Design review of an antibody Fv against a bacterial heavy-metal-associated domain-containing protein

Target sequence: MKENNISRYAEKKENALMETVVLKVSGMETEKDPKKVRRAAKQFEGVSKVTVNQETGEVEVGFEPPATLNVIKLAIEEEGFTVSE

Starting Fv, numbered sequentially along each chain: VH: EVQLQESGPSLVKPSQTLSLTCSVTGDSVTSGYWSWIRKFPGNKLEYMGYINRKGKAKYHPSLKSRISITRDTSKNQYYLQLNSVTTEDTATYYCASVDAFVWGAGTTVTVSS VL: DIVLTQSPATLSVTPGDSVSLSCRASQSISRFLHWYQQKSHESPRLLIKYASESASGIPSRFSGSGSGTDFTLSINSVETEDFGMYFCQQDFYGPVTFGGGTKLEIK

All structures and binding effects described here were computed, and none was measured.

Trial 1 combined heavy-chain p.Asn52His and p.Val98Thr with light-chain p.Tyr50Gly, and predicted recognition of the target was far poorer than for the parent, the starting design. Heavy-chain Asn52 (CDR-H2) and Val98 (CDR-H3) had packed against Glu78 and Leu74 on a target helix, while light-chain Tyr50 (CDR-L2) had grazed target Ala67 and Thr68. The variant had no reliable placement, and the loss could not be assigned to any single mutation.

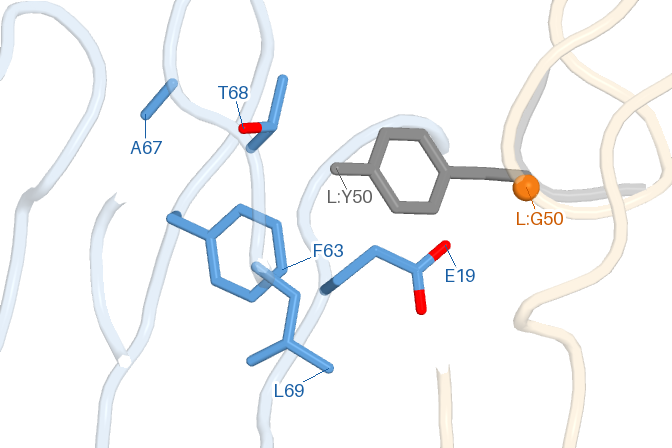
Light-chain p.Tyr50Gly overlaid on the parent's pose near target Ala67 and Thr68, with the old side chain gray, the new orange and target residues blue. In every panel, a dashed line is a polar contact in that particular model; the discussion ignores those that don't recur across predictions.

Trial 2 paired heavy-chain p.Asn52Leu with light-chain p.Phe32Asp, and predicted binding strength fell far below the parent's. Asn52 had rested on target Glu78, and Phe32 (CDR-L1) on the target's strand residues Glu19 and Phe63. No dependable pose emerged, and either mutation could have been responsible.

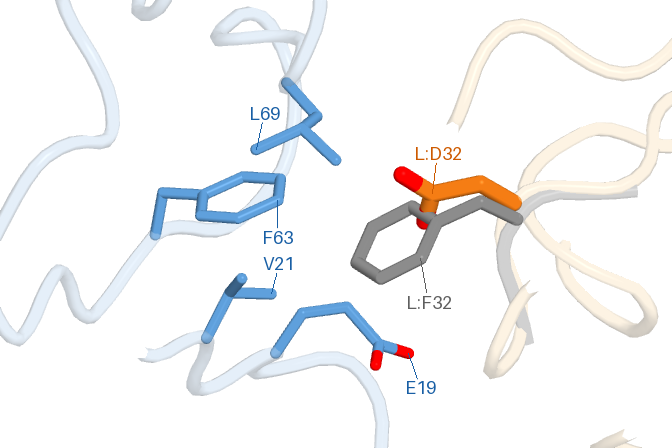
Light-chain p.Phe32Asp overlaid on the parent's pose near target Glu19 and Phe63.

In trial 3, introducing light-chain p.Phe32Asp alone sharply lowered predicted affinity. The complex was again unsettled, so this mutation was enough for a loss like that of trial 2. In the parent's pose, aspartate would probably forfeit the ring's packing on target Phe63 and bring a negative charge near Glu19.

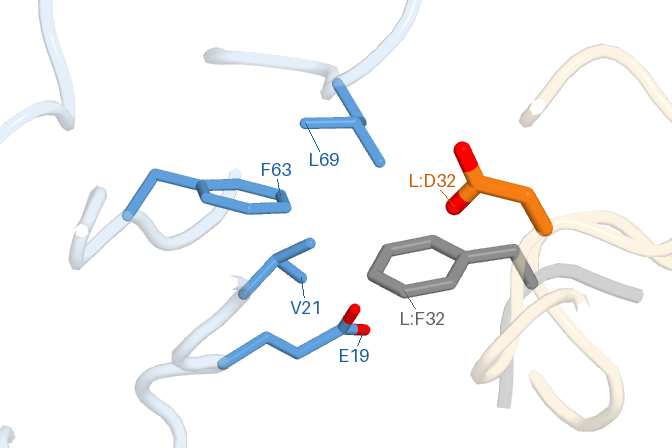
Light-chain p.Phe32Asp with target Glu19, Val21, Phe63 and Leu69.

Trial 4, heavy-chain p.Asn52Ser with light-chain p.Phe92Lys, left predicted affinity greatly diminished. Phe92 (CDR-L3) had lain against target Leu69, a hydrophobic partner ill suited to a charged lysine. That was a plausible cause, but serine may also have lost Asn52's contact with target Glu78, and no convincing pose was available to check.

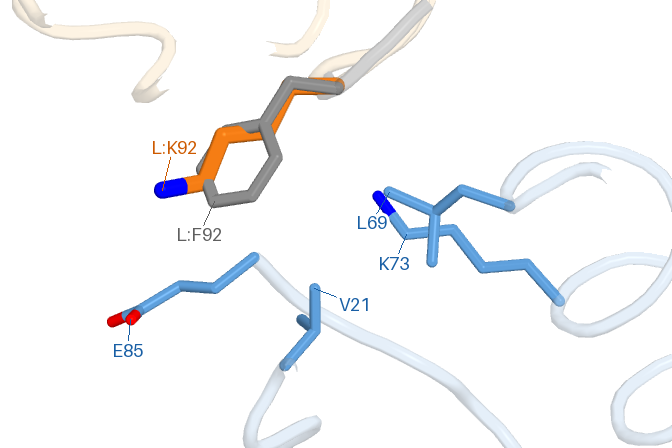
Light-chain p.Phe92Lys overlaid on the parent's pose near target Val21 and Leu69.

With light-chain p.Tyr50Leu in trial 5, modelled recognition was poorer. Tyr50 had only brushed the target loop at Ala67 and Thr68, yet the leucine variant could not be placed with confidence. Such light contact did not explain the loss.

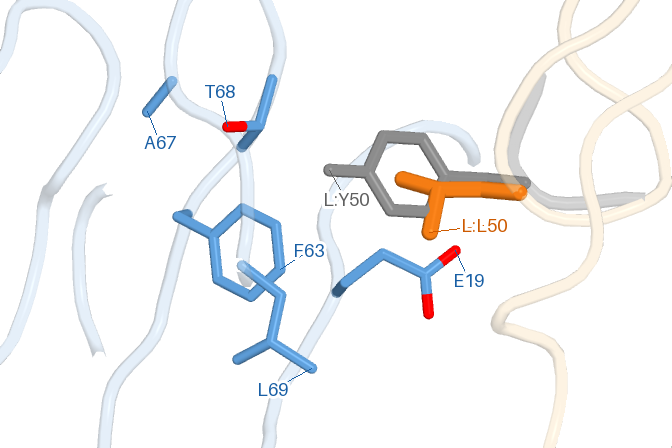
Light-chain p.Tyr50Leu overlaid on the parent's pose near target Ala67 and Thr68.

Predicted binding strength for light-chain p.Asp91His, trial 6, was far lower than the parent's. Asp91 (CDR-L3) had sat at the edge of contact with target Leu69 and Asn70. The variant found no trustworthy pose, perhaps because this spot had little room for a ring.

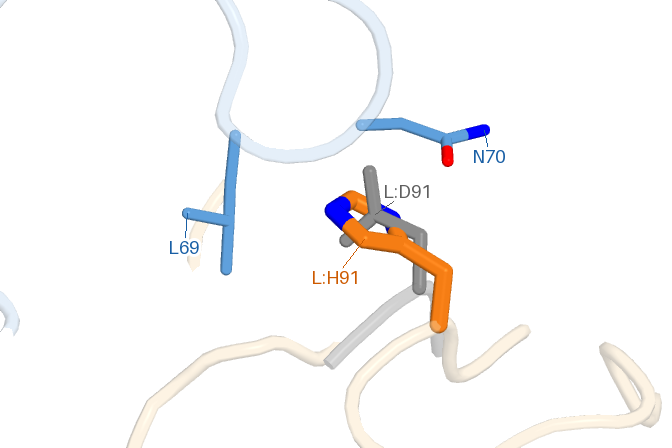
Light-chain p.Asp91His overlaid on the parent's pose near target Leu69 and Asn70.

Introducing heavy-chain p.Asn52Ile in trial 7 lowered predicted affinity. Isoleucine kept the packing on target Glu78 and reached Leu74, and heavy-chain Lys54 gained a salt bridge to target Glu79. However, heavy-chain Tyr33 lost its hydrogen bond and packing with Glu78, and heavy-chain Arg53 stopped packing there. The branched side chain apparently cost its neighbors more than it added.

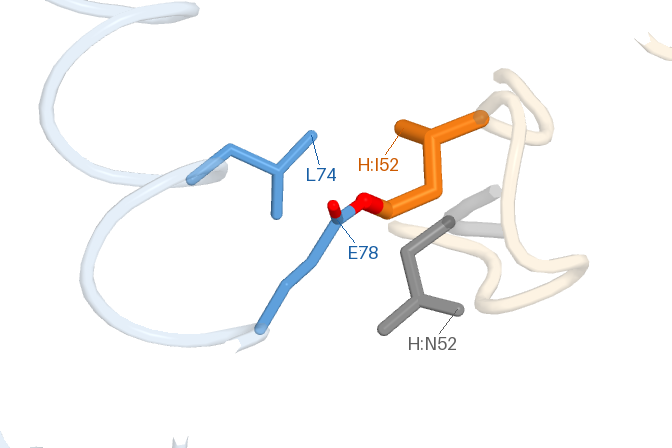
Heavy-chain p.Asn52Ile with target Leu74 and Glu78.

Trial 8, heavy-chain p.Tyr33Leu, left computed affinity much diminished. Tyr33 (CDR-H1) had packed on target Leu74 and Glu78 and hydrogen-bonded to the latter. Leucine offers neither a broad ring nor a hydroxyl, and either absence might explain why the variant had no secure pose.

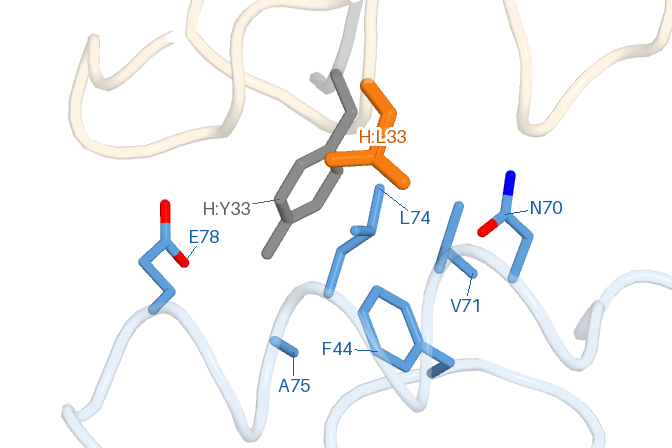
Heavy-chain p.Tyr33Leu overlaid on the parent's pose near target Leu74 and Glu78.

In trial 9, with light-chain p.Phe32Leu, p.Lys49Arg and p.Val96Ile, predicted recognition was far poorer. Phe32 had packed on target Glu19 and Phe63, framework Lys49 had made no steady contact, and Val96 (CDR-L3) had skimmed target Asn70. Though chemically conservative, the set left the pose uncertain. Losing the ring was a possible cause, but was not isolated.

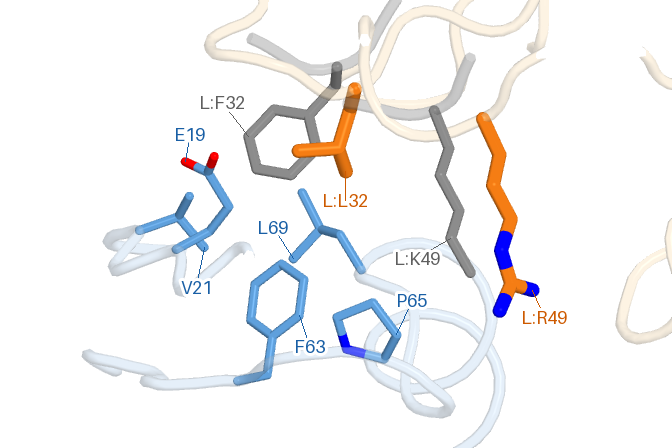
Light-chain p.Phe32Leu and p.Lys49Arg with target Glu19, Phe63 and Pro65.

Trial 10 combined heavy-chain p.Tyr50Arg and p.Arg53Thr, and expected binding strength was far below the parent's. In CDR-H2, Tyr50 had packed on target Leu74, while Arg53 had hydrogen-bonded to target Gln43 and held Glu78 through a salt bridge, packing and a backbone hydrogen bond. No credible pose remained. Threonine cannot form that salt bridge, and arginine would put charge beside a leucine, so both mutations were suspect.

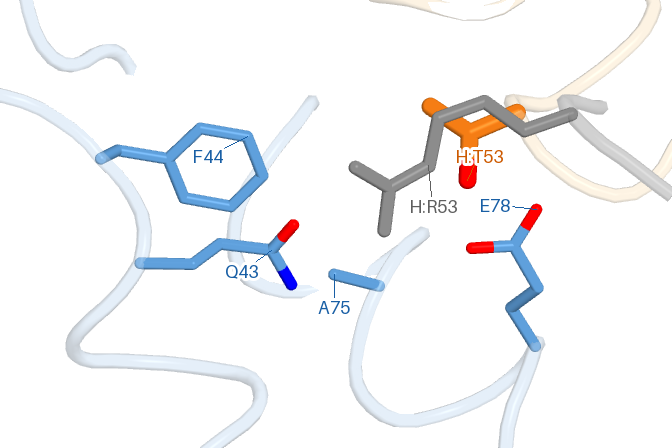
Heavy-chain p.Arg53Thr overlaid on the parent's pose near target Gln43 and Glu78.

Introducing light-chain p.Phe32Leu and p.Tyr50Arg in trial 11 reduced predicted affinity. The Fv adopted a different pose. Position 32 left target Glu19 and Phe63 for Asn70, Val71 and Leu74, while Arg50, away from the target's Ala67 and Thr68, packed on Leu74 and formed a salt bridge with Glu77. These sensible pairings apparently did not make up for the original arrangement.

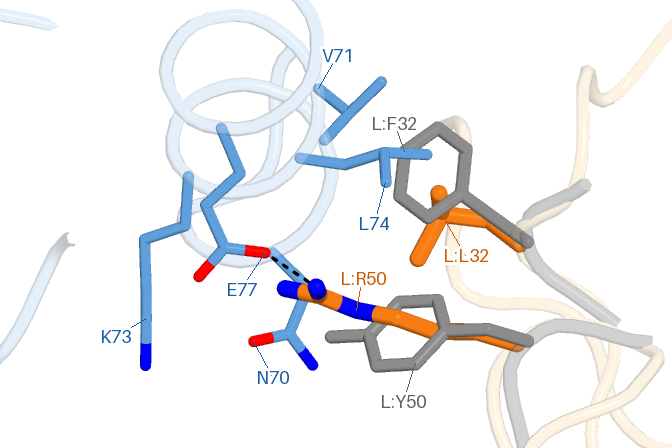
Light-chain p.Phe32Leu and p.Tyr50Arg with target Asn70, Leu74 and Glu77, the parent overlaid on the new pose.

Trial 12, heavy-chain p.Val98His with light-chain p.Asp91Tyr, left predicted affinity severely diminished. Rings replaced the small side chains that had met target Leu74 and grazed Leu69 and Asn70, respectively, and the placement became unreliable. Crowding at position 91 would agree with trial 6, although His98 may have contributed.

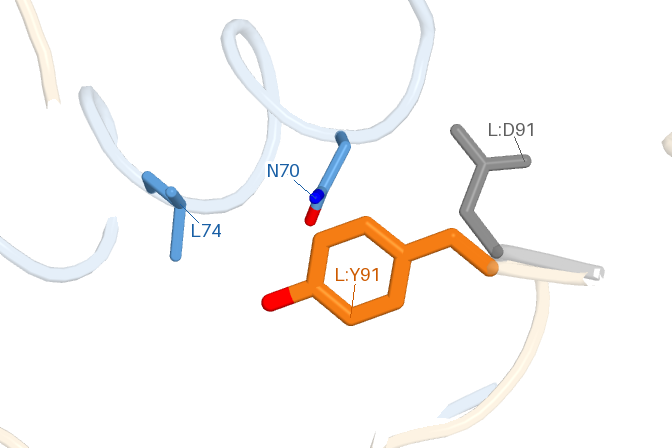
Light-chain p.Asp91Tyr overlaid on the parent's pose near target Asn70 and Leu74.

With heavy-chain p.Tyr50Leu in trial 13, predicted recognition was better, and this variant became the parent. Leucine packed on target Leu74, as tyrosine had. Heavy-chain Lys54 exchanged a hydrogen bond to the backbone of target Glu78 for a salt bridge with Glu79. That bridge had also appeared in the poorer trial 7, so it was no guarantee of a gain. A compact aliphatic side chain may simply have fitted Leu74 better.

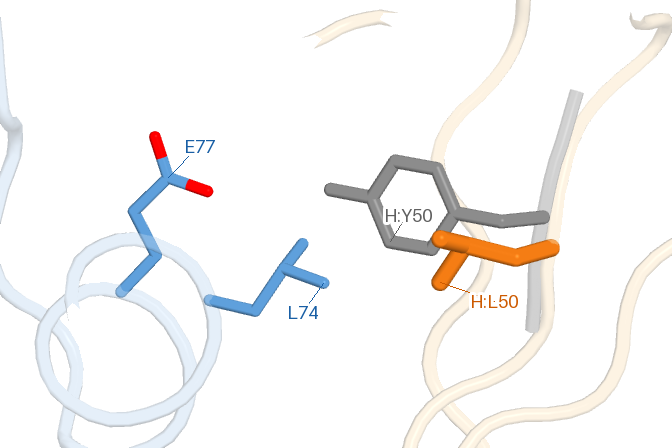
Heavy-chain p.Tyr50Leu with target Leu74 and Glu77.

Trial 14 added heavy-chain p.Tyr33Phe and light-chain p.Glu53Trp, and predicted binding strength rose above the parent's. Phe33 gave up tyrosine's hydrogen bond to target Glu78 but packed on Val71, Leu74 and Glu78. Together with trial 8, this suggested that the ring mattered more than the hydroxyl. In CDR-L2, Glu53 had lacked steady contact, whereas the large tryptophan reached target Lys13 and Leu17. Both mutations were carried forward, their separate contributions unknown.

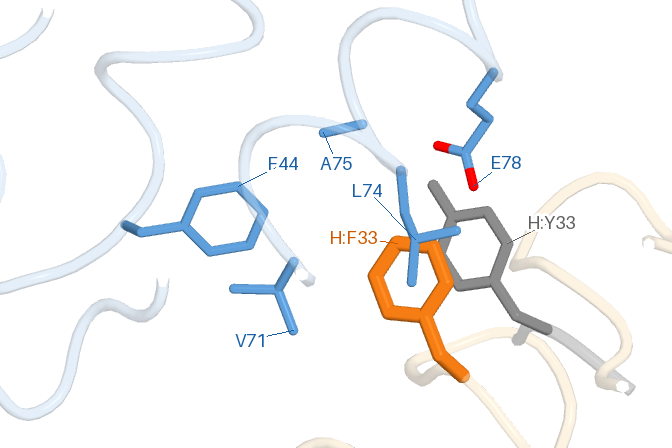
Heavy-chain p.Tyr33Phe with target Val71, Leu74 and Glu78.

Introducing light-chain p.Ser30Ala, p.Phe32Asp and p.Tyr93Trp in trial 15 raised predicted affinity, and all three entered the parent. The pose shifted. In CDR-L3, Tyr93 had packed only on target Glu85, whereas Trp93 spread across Leu23, Leu69, Lys73, Val83, Ser84 and Glu85. Ala30 (CDR-L1) packed on target Glu19 where serine had hydrogen-bonded. Asp32 left target Glu19 and Phe63, packed on Thr68 and hydrogen-bonded to the Leu69 backbone.

Elsewhere, light-chain Trp53 gained packing on target Pro66 and light-chain Asp91 a backbone hydrogen bond to Thr68. Against this, light-chain Gly94 lost its backbone hydrogen bond to target Glu85, and heavy-chain Lys58 came near the like-charged target Lys73. The aspartate that had fared so badly in trial 3 was probably accommodated because the shift gave it a polar partner, but no mutation could be credited alone.

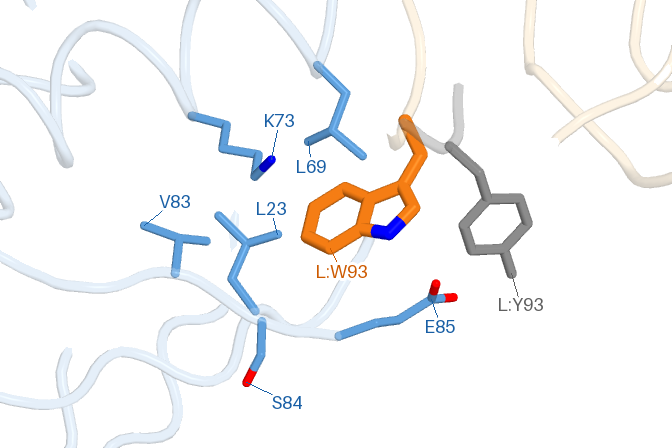
Light-chain p.Tyr93Trp with target Leu23, Leu69, Lys73, Val83, Ser84 and Glu85.

Trial 16, light-chain p.Phe92Tyr, left predicted affinity about level, and the parent was kept. Tyrosine preserved the packing on target Phe63 and Leu69 and the backbone-to-backbone hydrogen bond with Asn70, but lost contact with Val21. The hydroxyl brought no evident benefit on this hydrophobic patch.

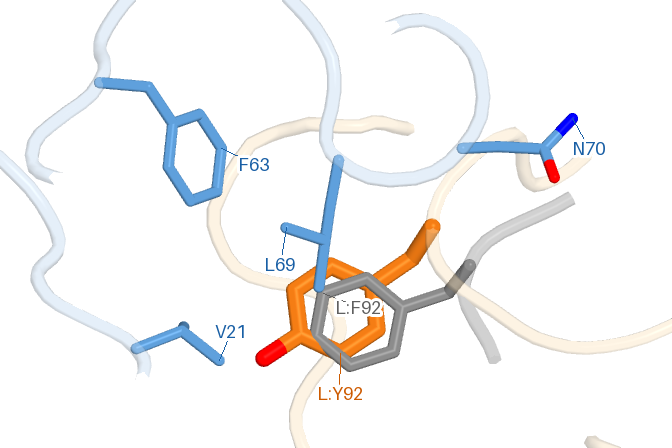
Light-chain p.Phe92Tyr with target Val21, Phe63, Leu69 and Asn70.

The best design was therefore that of trial 15, carrying heavy-chain p.Tyr33Phe and p.Tyr50Leu and light-chain p.Ser30Ala, p.Phe32Asp, p.Glu53Trp and p.Tyr93Trp. Its interface was modelled with confidence, and its predicted binding was far better than the starting design's.

Final sequence: VH: EVQLQESGPSLVKPSQTLSLTCSVTGDSVTSGFWSWIRKFPGNKLEYMGLINRKGKAKYHPSLKSRISITRDTSKNQYYLQLNSVTTEDTATYYCASVDAFVWGAGTTVTVSS VL: DIVLTQSPATLSVTPGDSVSLSCRASQSIARDLHWYQQKSHESPRLLIKYASWSASGIPSRFSGSGSGTDFTLSINSVETEDFGMYFCQQDFWGPVTFGGGTKLEIK

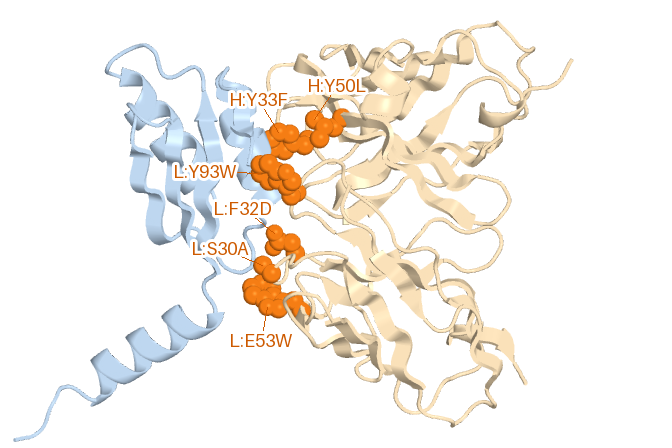
The whole final complex, with the target pale blue, the binder pale orange and side chains that differ from the start as orange spheres.

On the heavy chain, the predictions favored hydrophobic cover for target Leu74, from an aromatic ring at 33 and leucine at 50. They also favored positive charges along the helix's acidic residues: Arg53 paired with target Glu78, Lys54 with Glu79, and Lys58 with Glu77, despite its closeness to Lys73. Asn52 packed on Glu78, and no variant replacing it matched its parent.

On the light chain, the predictions favored aromatics: Trp93 on the target patch around Leu23, Leu69 and Val83, phenylalanine or tyrosine at 92 against Phe63 and Leu69, and Tyr50 and Trp53 on Pro65 and Pro66. The target stretch from Thr68 to Asn70 suited small hydrogen-bonding partners, supplied by Asp32 and Asp91.

The predictions argued against rings at light-chain 91, leucine at heavy-chain 33 or light-chain 50, and isoleucine at heavy-chain 52. Less directly, they discouraged positive charge at heavy-chain 50 or light-chain 92 and removal of heavy-chain Arg53. Light-chain Asp32 was favored only alongside Ala30 and Trp93 in the shifted pose, and was strongly disfavored as a lone change to the starting design.